Scientist: A tryptophan on a strand, with an aspartate and a glutamate nearby, marks this site on a DUF6984 family protein from Campylobacter. The binder is a nanobody, numbered sequentially rather than by an antibody scheme.

The target is: MRKIRPITTDELRLLNQILKNVYQLRKDRFFYVYEVVTLNDGGMGSFCFYYNNGVDPGKLEDKVYAIGEIEFFDIDNVGCLATLYAYNDNRVAELDIWKYDFSQLKQIPKYF

The starting nanobody is: EVQLVESGGGLVQAGGSLRLSCVASGITLIGNRLAWYRQPPGNERDWVATIKDDGTNYADSVKGRFTVSRDNAKNTLYLQMNSLEPEDTATYYCWDREYYIWGQGTLVTVSS

A model of the two together, with the target as the first chain:
């Protein structure tokens, strides 16, 4: 069982920056919770939201859709793409971080 | 009708080799971030390897033994597994990040 944990302040800042961009383009409202599970993606920092329904996050039965993204640089100057995914009912499902050289994420930026 | 189908799993002696295939239908794999994961019996799904364009990365436990590749003409992702160990026993899944879709898995059993 993957460990359920609170979203960190850095993760929440990244989430809210992506949502700010989303709301410039969409009228929809998106919902999320503060419990998350880190994804095993080679340490690039991706995580899923845990809605306390007994279902493992990222199960294949529900489709998710990309709703917004943001690029940033890690402190080692490698580029990263963060993509926010939601279910069809507008619950936020996952925040994916792809660091372009696939190395571990060192730090989510303090400022965007 | 969008699906990923893994194949090539089986029972093999330690030290042997297998090549897994993941055939996509209803989507193209070209340009997508693709990965192999594995789930050992009774354990959580672990990341194995990622490929995007010519970039690849591997979990430490498989570096030098496993190679991820793809054939764009056949719309197929591959995992070449050499020097197999009993600890490699797992159900292997392919994953397409762009469409957020998993295959159904193929079982690999490595015997002593």
């Amino acid at each position: 069982m993957r460990k359920i944990r609170p979203i960190t302040t850095d993760e929440l800042r990244l989430l809210n920056q992506i949502l700010k961009n989303v709301y410039q383009l969409r009228k929809d409202r998106f919902f999320y919770v503060y419990e998350v599970v880190t994804l095993n993606d080679g340490g690039m920092g991706s995580f899923c939201f845990y809605y306390n329904n007994g279902v493992d996050p990222g199960k294949l039965e529900d489709k998710v859709y990309a709703i917004g993204e943001i690029e940033f640089f890690d402190i080692d100057n490698v580029g990263c793409l963060a993509t926010l995914y939601a279910y069809n009912d507008n619950r936020v499902a996952e925040l994916d971080i792809w660091k372009y050289d696939f190395s571990q994420l060192k730090q989510i930026p303090k400022y965007f | 009708e969008v699906q990923l189908v893994e194949s090539g799993g089986g029972l093999v002696q330690a030290g042997g080799s297998l090549r897994l295939s993941c055939v996509a239908s209803g989507i193209t794999l070209i340009g997508n971030r693709l990965a192999w994961y594995r789930q050992p019996p009774g354990n959580e799904r672990d990341w194995v390897a990622t490929i995007k364009d010519d970039g690849t990365n591997y979990a430490d436990s498989v570096k030098g033994r496993f190679t991820v590749s793809r054939d764009n003409a056949k719309n197929t992702l591959y995992l070449q597994m050499n020097s197999l160990e009993p600890e490699d026993t797992a159900t292997y899944y392919c994953w397409d990040r762009e469409y957020y879709i998993w295959g159904q898995g193929t079982l690999v059993t490595v015997s002593s």

How do they meet?

Colleague: Every structure and outcome here is a prediction, with no binding measurement behind it. The target's strands present Trp98, Asp96, Glu94 and Tyr85, and a loop adds Phe102. The binder reaches them through Arg33 in CDR1, Thr50, Lys52 and Asn57 in CDR2, and Arg97 and Tyr100 in CDR3, while its framework meets other target loops. Each design changes the incumbent, the best binder so far, and is compared with it.

Scientist: What happens with threonine 50 to methionine and arginine 97 to tryptophan?

Colleague: That design ranks worse. In the incumbent, Thr50 rests against the target's Phe102, and Arg97 lies against its Tyr85 and forms salt bridges with its Glu94 and Asp96. The variant has no reliable pose. Losing a positive charge beside two acids may hurt, but either change could be responsible.

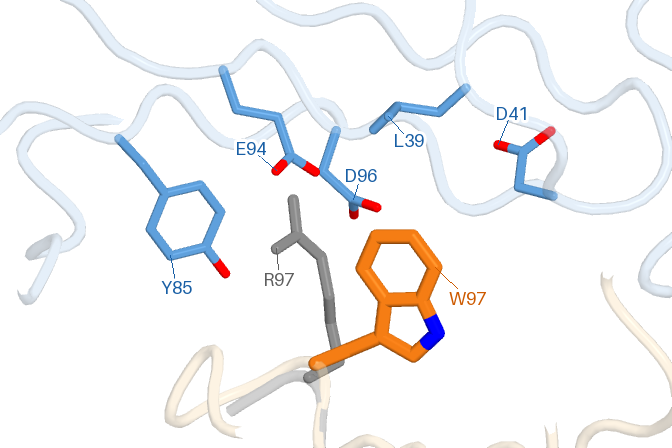
Arginine 97 to tryptophan, overlaid on the incumbent's pose near target Tyr85, Glu94 and Asp96, with the old side chain gray, the new orange and the target blue. The close-ups each come from a single predicted structure, whose polar contacts are dashed; the text counts only contacts that most of the models share.

Scientist: And lysine 52 to tryptophan with arginine 97 to glycine?

Colleague: It comes out behind in the prediction. The binder's Lys52, in CDR2, lies against the target's Trp98, and a bulky ring may not fit there. Glycine also leaves no side chain to reach the acids. With no dependable placement for the variant, both explanations are tentative.

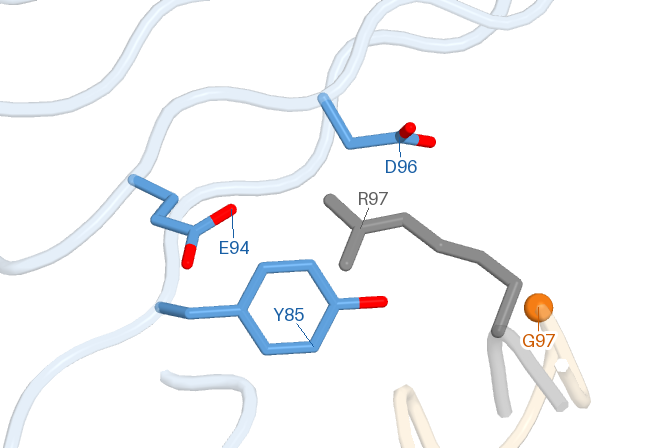
Arginine 97 to glycine, with target Tyr85, Glu94 and Asp96.

Scientist: What about threonine 56 to serine with arginine 97 to glutamine?

Colleague: This is inferior by the score, and its pose is uncertain. The binder's Thr56, in CDR2, only grazes the target's Phe102. I suspect the glutamine more, since it can hydrogen bond but cannot form salt bridges, though this pair cannot settle that.

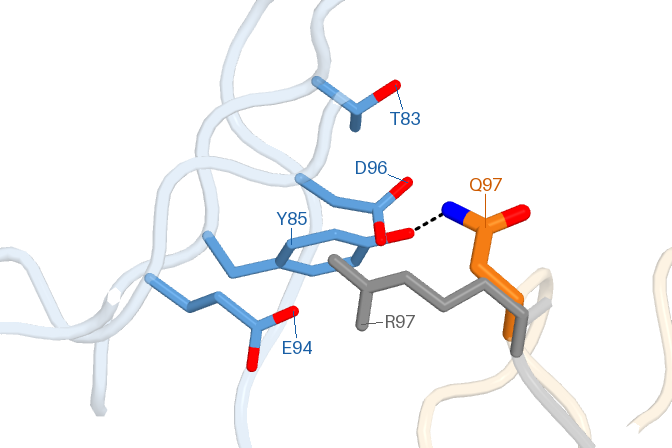
Arginine 97 to glutamine, with target Thr83, Tyr85, Glu94 and Asp96.

Scientist: How does glycine 55 to leucine fare?

Colleague: It ranks better and becomes the incumbent. Glycine at this CDR2 position hardly reaches the target's Phe102, whereas leucine settles against it. Covering an aromatic ring with a hydrophobic side chain probably explains the gain.

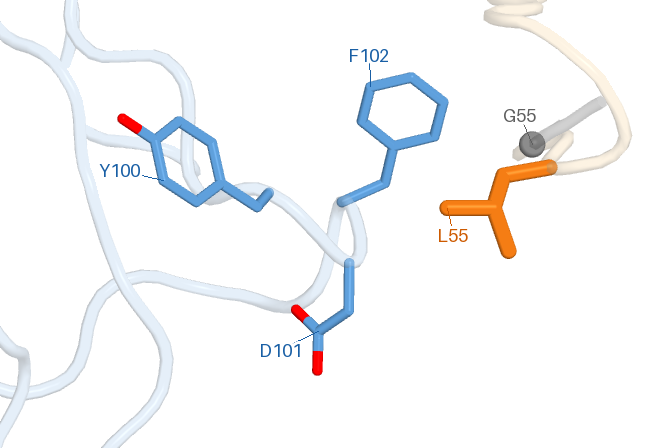
Glycine 55 to leucine, with target Tyr100, Asp101 and Phe102.

Scientist: And arginine 97 to histidine alone?

Colleague: The prediction puts it behind, so the arginine stays. Histidine hydrogen bonds to the target's Tyr85 and Asp96, but the salt bridges to Glu94 and Asp96 are gone. In this setting, a shorter, mostly neutral side chain apparently does not make up for them.

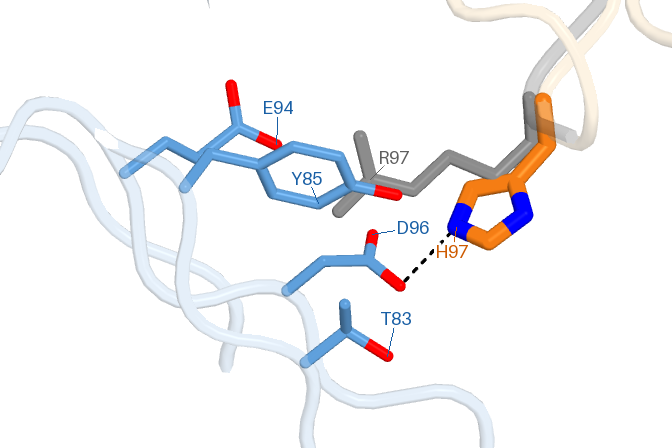
Arginine 97 to histidine, with target Thr83, Tyr85, Glu94 and Asp96.

Scientist: What about lysine 52 to arginine together with arginine 97 to histidine?

Colleague: The pair comes out ahead, and both changes carry forward. The binder's Arg52 contacts the target's Trp98 and Phe102, as the lysine does in the incumbent, though its flat, charged tip may suit those rings better. His97 gives up the salt bridges and now leans on the target's Trp98. Since histidine alone ranks worse, Arg52 makes the difference in its company, but its effect without histidine is unknown.

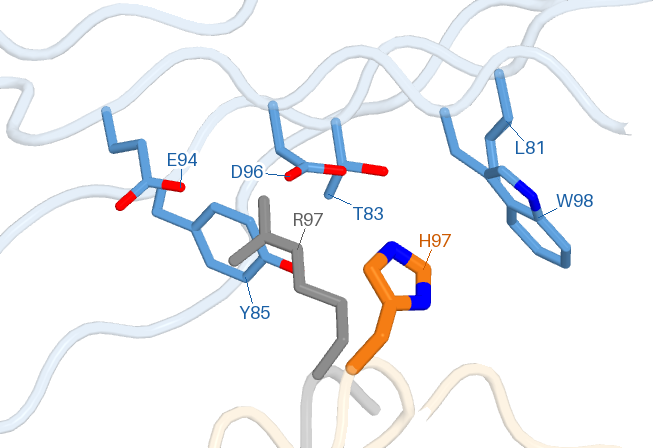
Arginine 97 to histidine, with target Leu81, Thr83, Tyr85, Glu94, Asp96 and Trp98.

Scientist: What comes of glutamate 98 to lysine and tyrosine 100 to histidine?

Colleague: That design is far superior by the score and takes over as incumbent. In CDR3, Glu98 only brushes the target's Trp98, and Lys98 has no lasting contact. His100 keeps the tyrosine's packing with the target's Val64, Tyr85 and Glu94, and its hydrogen bond to Glu94. Meanwhile the binder's His97 gains a hydrogen bond to the target's Thr83 and a backbone one to its Tyr85. The loop may seat better, or the charge reversal may suit this acidic surface, but neither change can be credited alone.

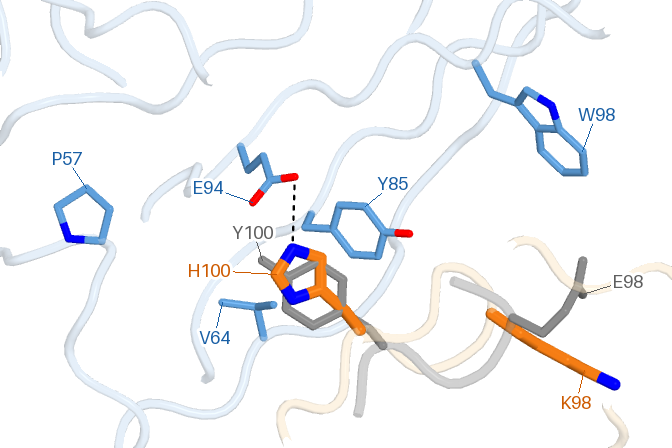
Tyrosine 100 to histidine and glutamate 98 to lysine, with target Pro57, Val64, Tyr85, Glu94 and Trp98.

Scientist: And glycine 31 to glutamate with arginine 52 to glutamate?

Colleague: It ranks far worse. The binder's Gly31, in CDR1, sits at the edge of the target's Trp98, and Arg52 covers both that ring and Phe102. The variant cannot be placed with confidence. Two new negative charges plausibly suit neither the aromatic faces nor the nearby acids.

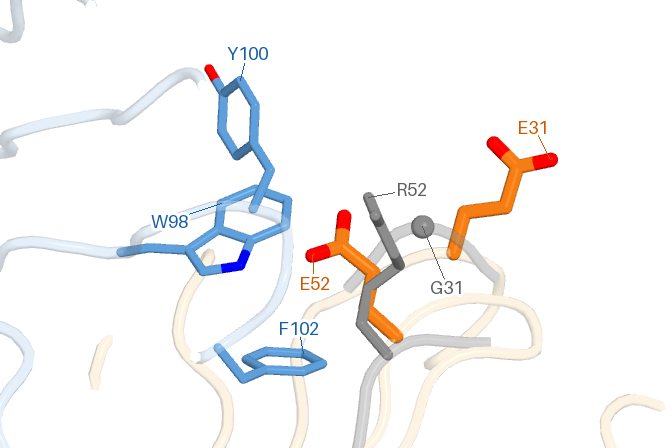
Arginine 52 to glutamate and glycine 31 to glutamate, with target Trp98, Tyr100 and Phe102.

Scientist: Suppose glycine 31 to glutamate comes with asparagine 57 to glycine?

Colleague: That falls far behind in the prediction. Glu31 finds no steady partner. The binder's Asn57 packs against the target's Phe102 and hydrogen bonds to its backbone, while glycine barely reaches it. The binder's Arg33 and Arg52 also lose that ring, and framework Asp46 and Trp47 gain hydrogen bonds to the target's Asn40. The binder seems to shift, but this pair does not show which change is costly.

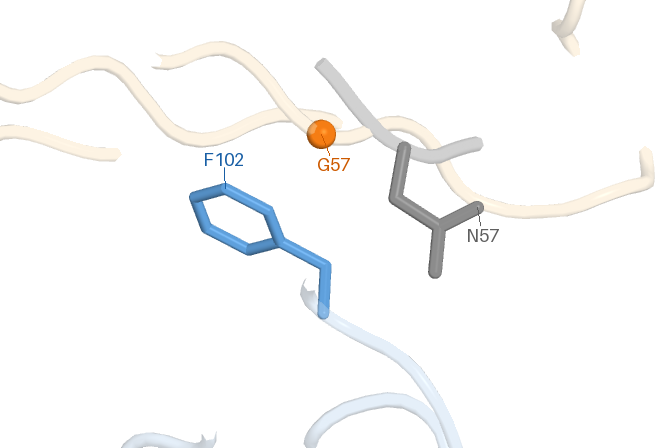
Asparagine 57 to glycine, with target Phe102.

Scientist: What about arginine 33 to lysine and asparagine 57 to phenylalanine?

Colleague: By the score, it is far inferior. Lys33 preserves the arginine's salt bridge to the target's Asp96 and its packing with Trp98 and Phe102. Phe57 meets the target's Gly42 and Phe102 but loses the backbone hydrogen bond. Lysine's smaller charged tip or phenylalanine's bulk may matter, though such similar contacts hardly explain so large a drop.

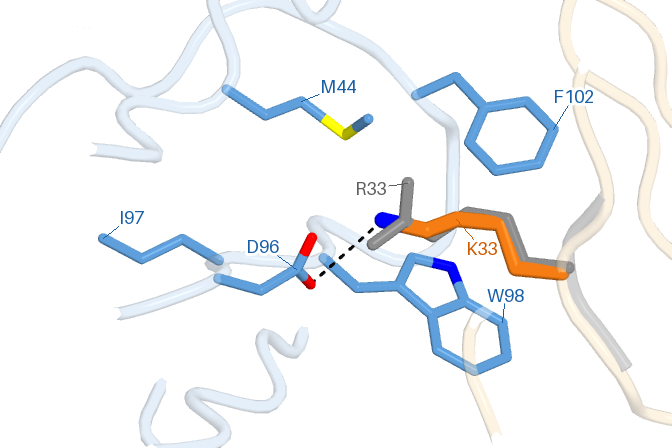
Arginine 33 to lysine, with target Met44, Asp96, Ile97, Trp98 and Phe102.

Scientist: And asparagine 32 to threonine with leucine 34 to valine?

Colleague: The ranking is about the same, so the incumbent stays. These CDR1 positions flank the binder's Arg33, but neither holds a contact with the target before or after, which probably explains the tolerance.

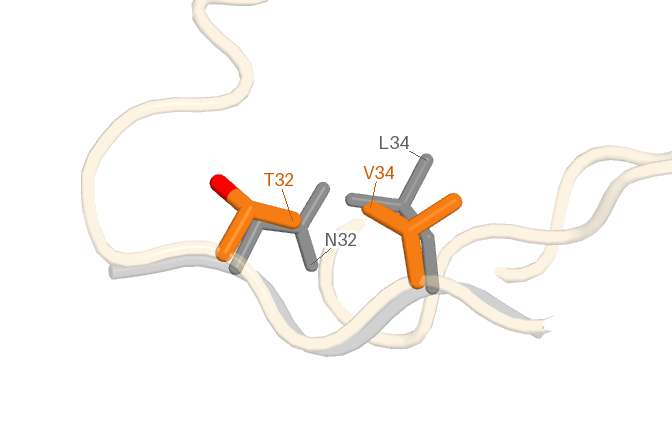
Asparagine 32 to threonine and leucine 34 to valine, with no target residue close enough to draw.

Scientist: How does tryptophan 95 to asparagine do?

Colleague: It ranks far worse. The binder's Trp95, at the base of CDR3, only skims the target's Asp96, and asparagine makes no steady contact. Yet the binder's His97 loses its hydrogen bond to the target's Thr83 and its packing with Trp98, resting against Asp96 instead. I infer that the large ring supports the loop, so a residue can matter while hardly touching the target.

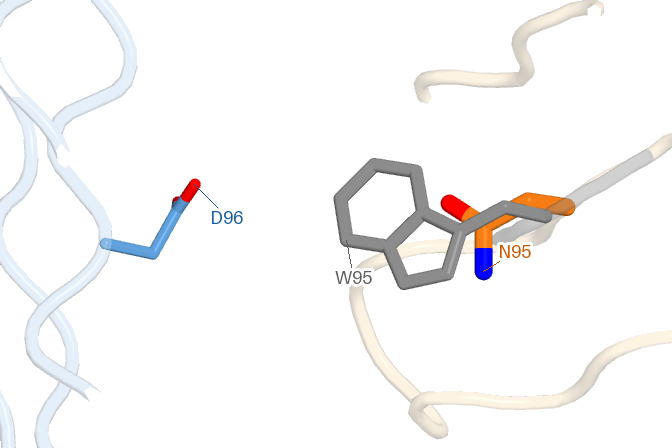
Tryptophan 95 to asparagine, with target Asp96.

Scientist: And tyrosine 99 to phenylalanine?

Colleague: It comes out level and is not kept. This CDR3 tyrosine lightly touches the target's Val64, and phenylalanine just as lightly touches Lys63 and Val64. The hydroxyl appears dispensable.

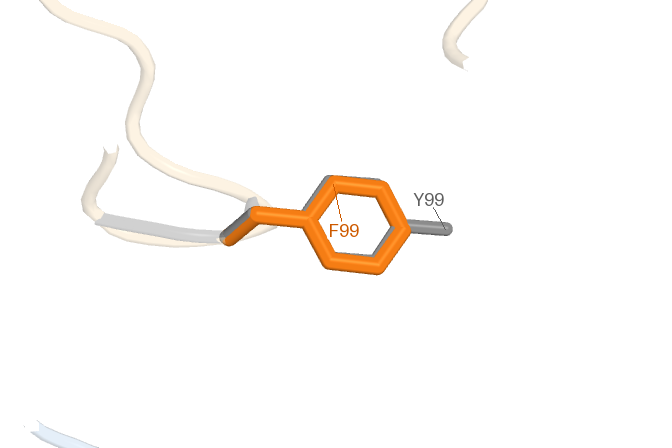
Tyrosine 99 to phenylalanine, with no target residue close enough to draw.

Scientist: What about tyrosine 58 to serine?

Colleague: The score hardly moves, and the incumbent remains. Neither side chain at this CDR2 position engages the target consistently, so removing the ring seems to cost the interface little.

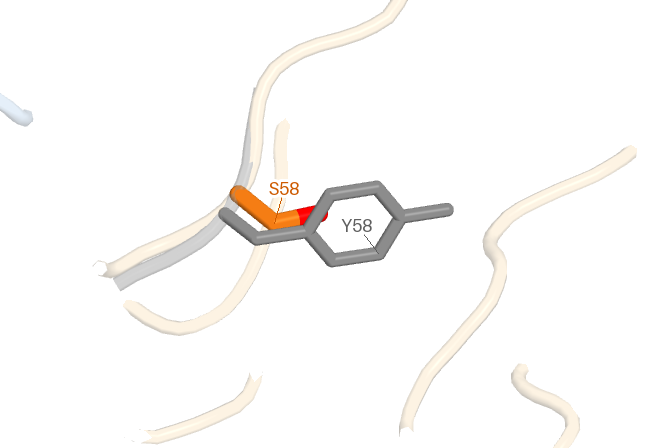
Tyrosine 58 to serine, with no target residue close enough to draw.

Scientist: And arginine 33 to tyrosine with asparagine 57 to valine?

Colleague: That design comes out far behind. Tyr33 still lies against the target's Trp98 and Phe102 but has no salt bridge to Asp96. Val57 keeps contact with Phe102 without the backbone hydrogen bond, and the binder's His97 loses its bond to the target's Thr83. Packing apparently cannot replace these polar contacts, though the blame cannot be divided.

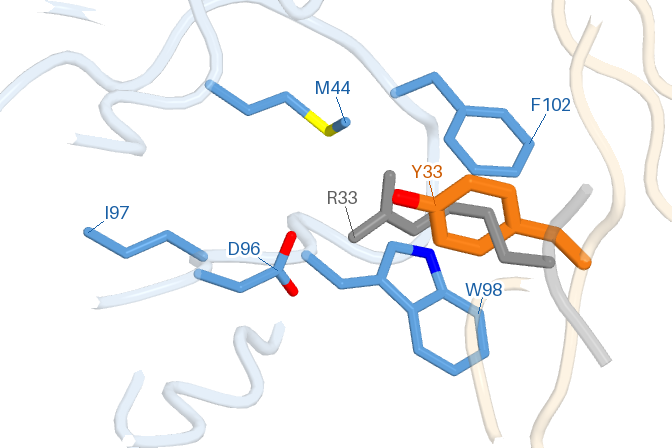
Arginine 33 to tyrosine, with target Met44, Asp96, Ile97, Trp98 and Phe102.

Scientist: What of arginine 33 to phenylalanine with tyrosine 99 to arginine?

Colleague: It is far inferior by the score, and no trustworthy pose emerges. Phenylalanine cannot pair with the target's Asp96 as the binder's Arg33 does. Arg99 replaces a ring that only grazes the target's Val64. I suspect position 33, but both changes could contribute.

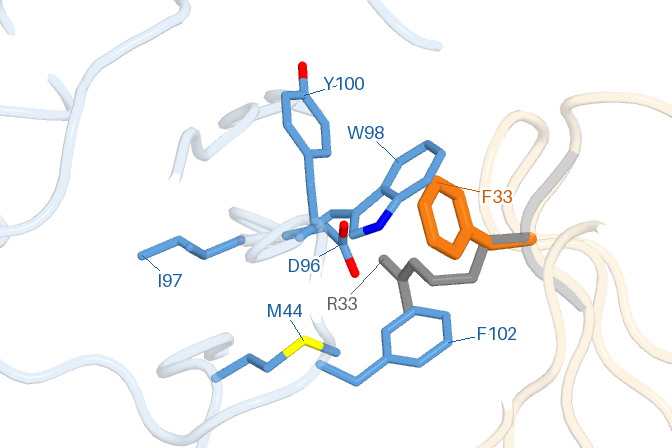
Arginine 33 to phenylalanine, overlaid on the incumbent's pose near target Met44, Asp96, Ile97, Trp98 and Phe102.

Scientist: And asparagine 57 to glycine by itself?

Colleague: It ranks about level and is not adopted. The hydrogen bond to the target's Phe102 disappears, and the binder's Arg33 and Arg52 lose that ring. Framework Glu44, Asp46 and Trp47 gain hydrogen bonds to the target's Asn40, perhaps compensating. This points to Glu31 as the costly change when the two are combined, possibly through its charge or the loss of glycine's flexibility.

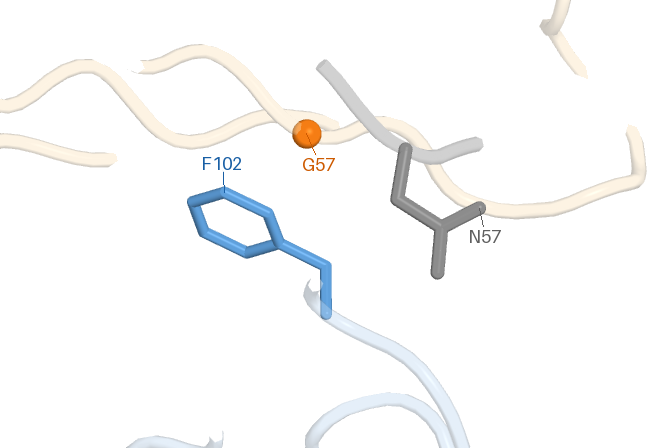
Asparagine 57 to glycine, with target Phe102.

Scientist: Which design is best overall?

Colleague: The one combining lysine 52 to arginine, glycine 55 to leucine, arginine 97 to histidine, glutamate 98 to lysine and tyrosine 100 to histidine. It ranks far better than the start, and its interface is predicted with confidence.

Its sequence is: EVQLVESGGGLVQAGGSLRLSCVASGITLIGNRLAWYRQPPGNERDWVATIRDDLTNYADSVKGRFTVSRDNAKNTLYLQMNSLEPEDTATYYCWDHKYHIWGQGTLVTVSS

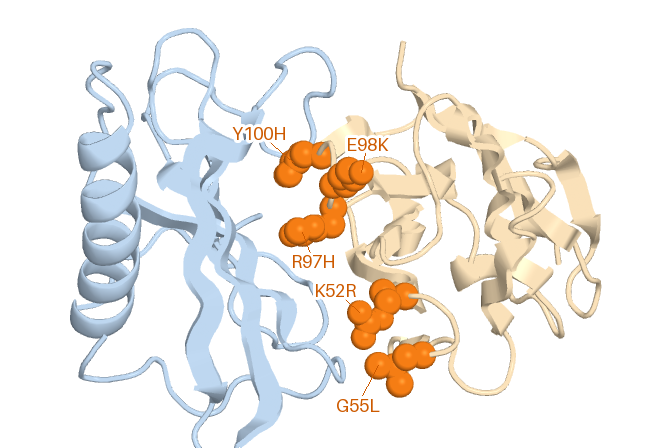
The whole final complex, with the target pale blue, the binder pale orange and side chains that differ from the start as orange spheres.

Scientist: So what does this target want from a binder?

Colleague: The predictions favor covering the target's Trp98 and Phe102 while giving its acids polar partners. On the binder, that means arginine at 33, which meets both rings and the target's Asp96, arginine at 52, and hydrophobic leucine at 55. His97, favored in the company of Arg52, hydrogen bonds to the target's Thr83, Tyr85 and Asp96. His100, favored together with Lys98, bonds to its Glu94. Framework Glu44 meets the target's Met1 and Arg2, Trp47 its loop from Asn40 to Gly42, and Tyr93 and Trp102 its Leu60.

Binder positions 32, 34 and 58 tolerate the changes tried, as do 57 with glycine and 99 with phenylalanine. The predictions argue against glutamate at 31 and against trading the supporting Trp95 for a small polar residue. Less certainly, since those changes come in pairs, they also disfavor an acid at 52 and any of the tried replacements for Arg33.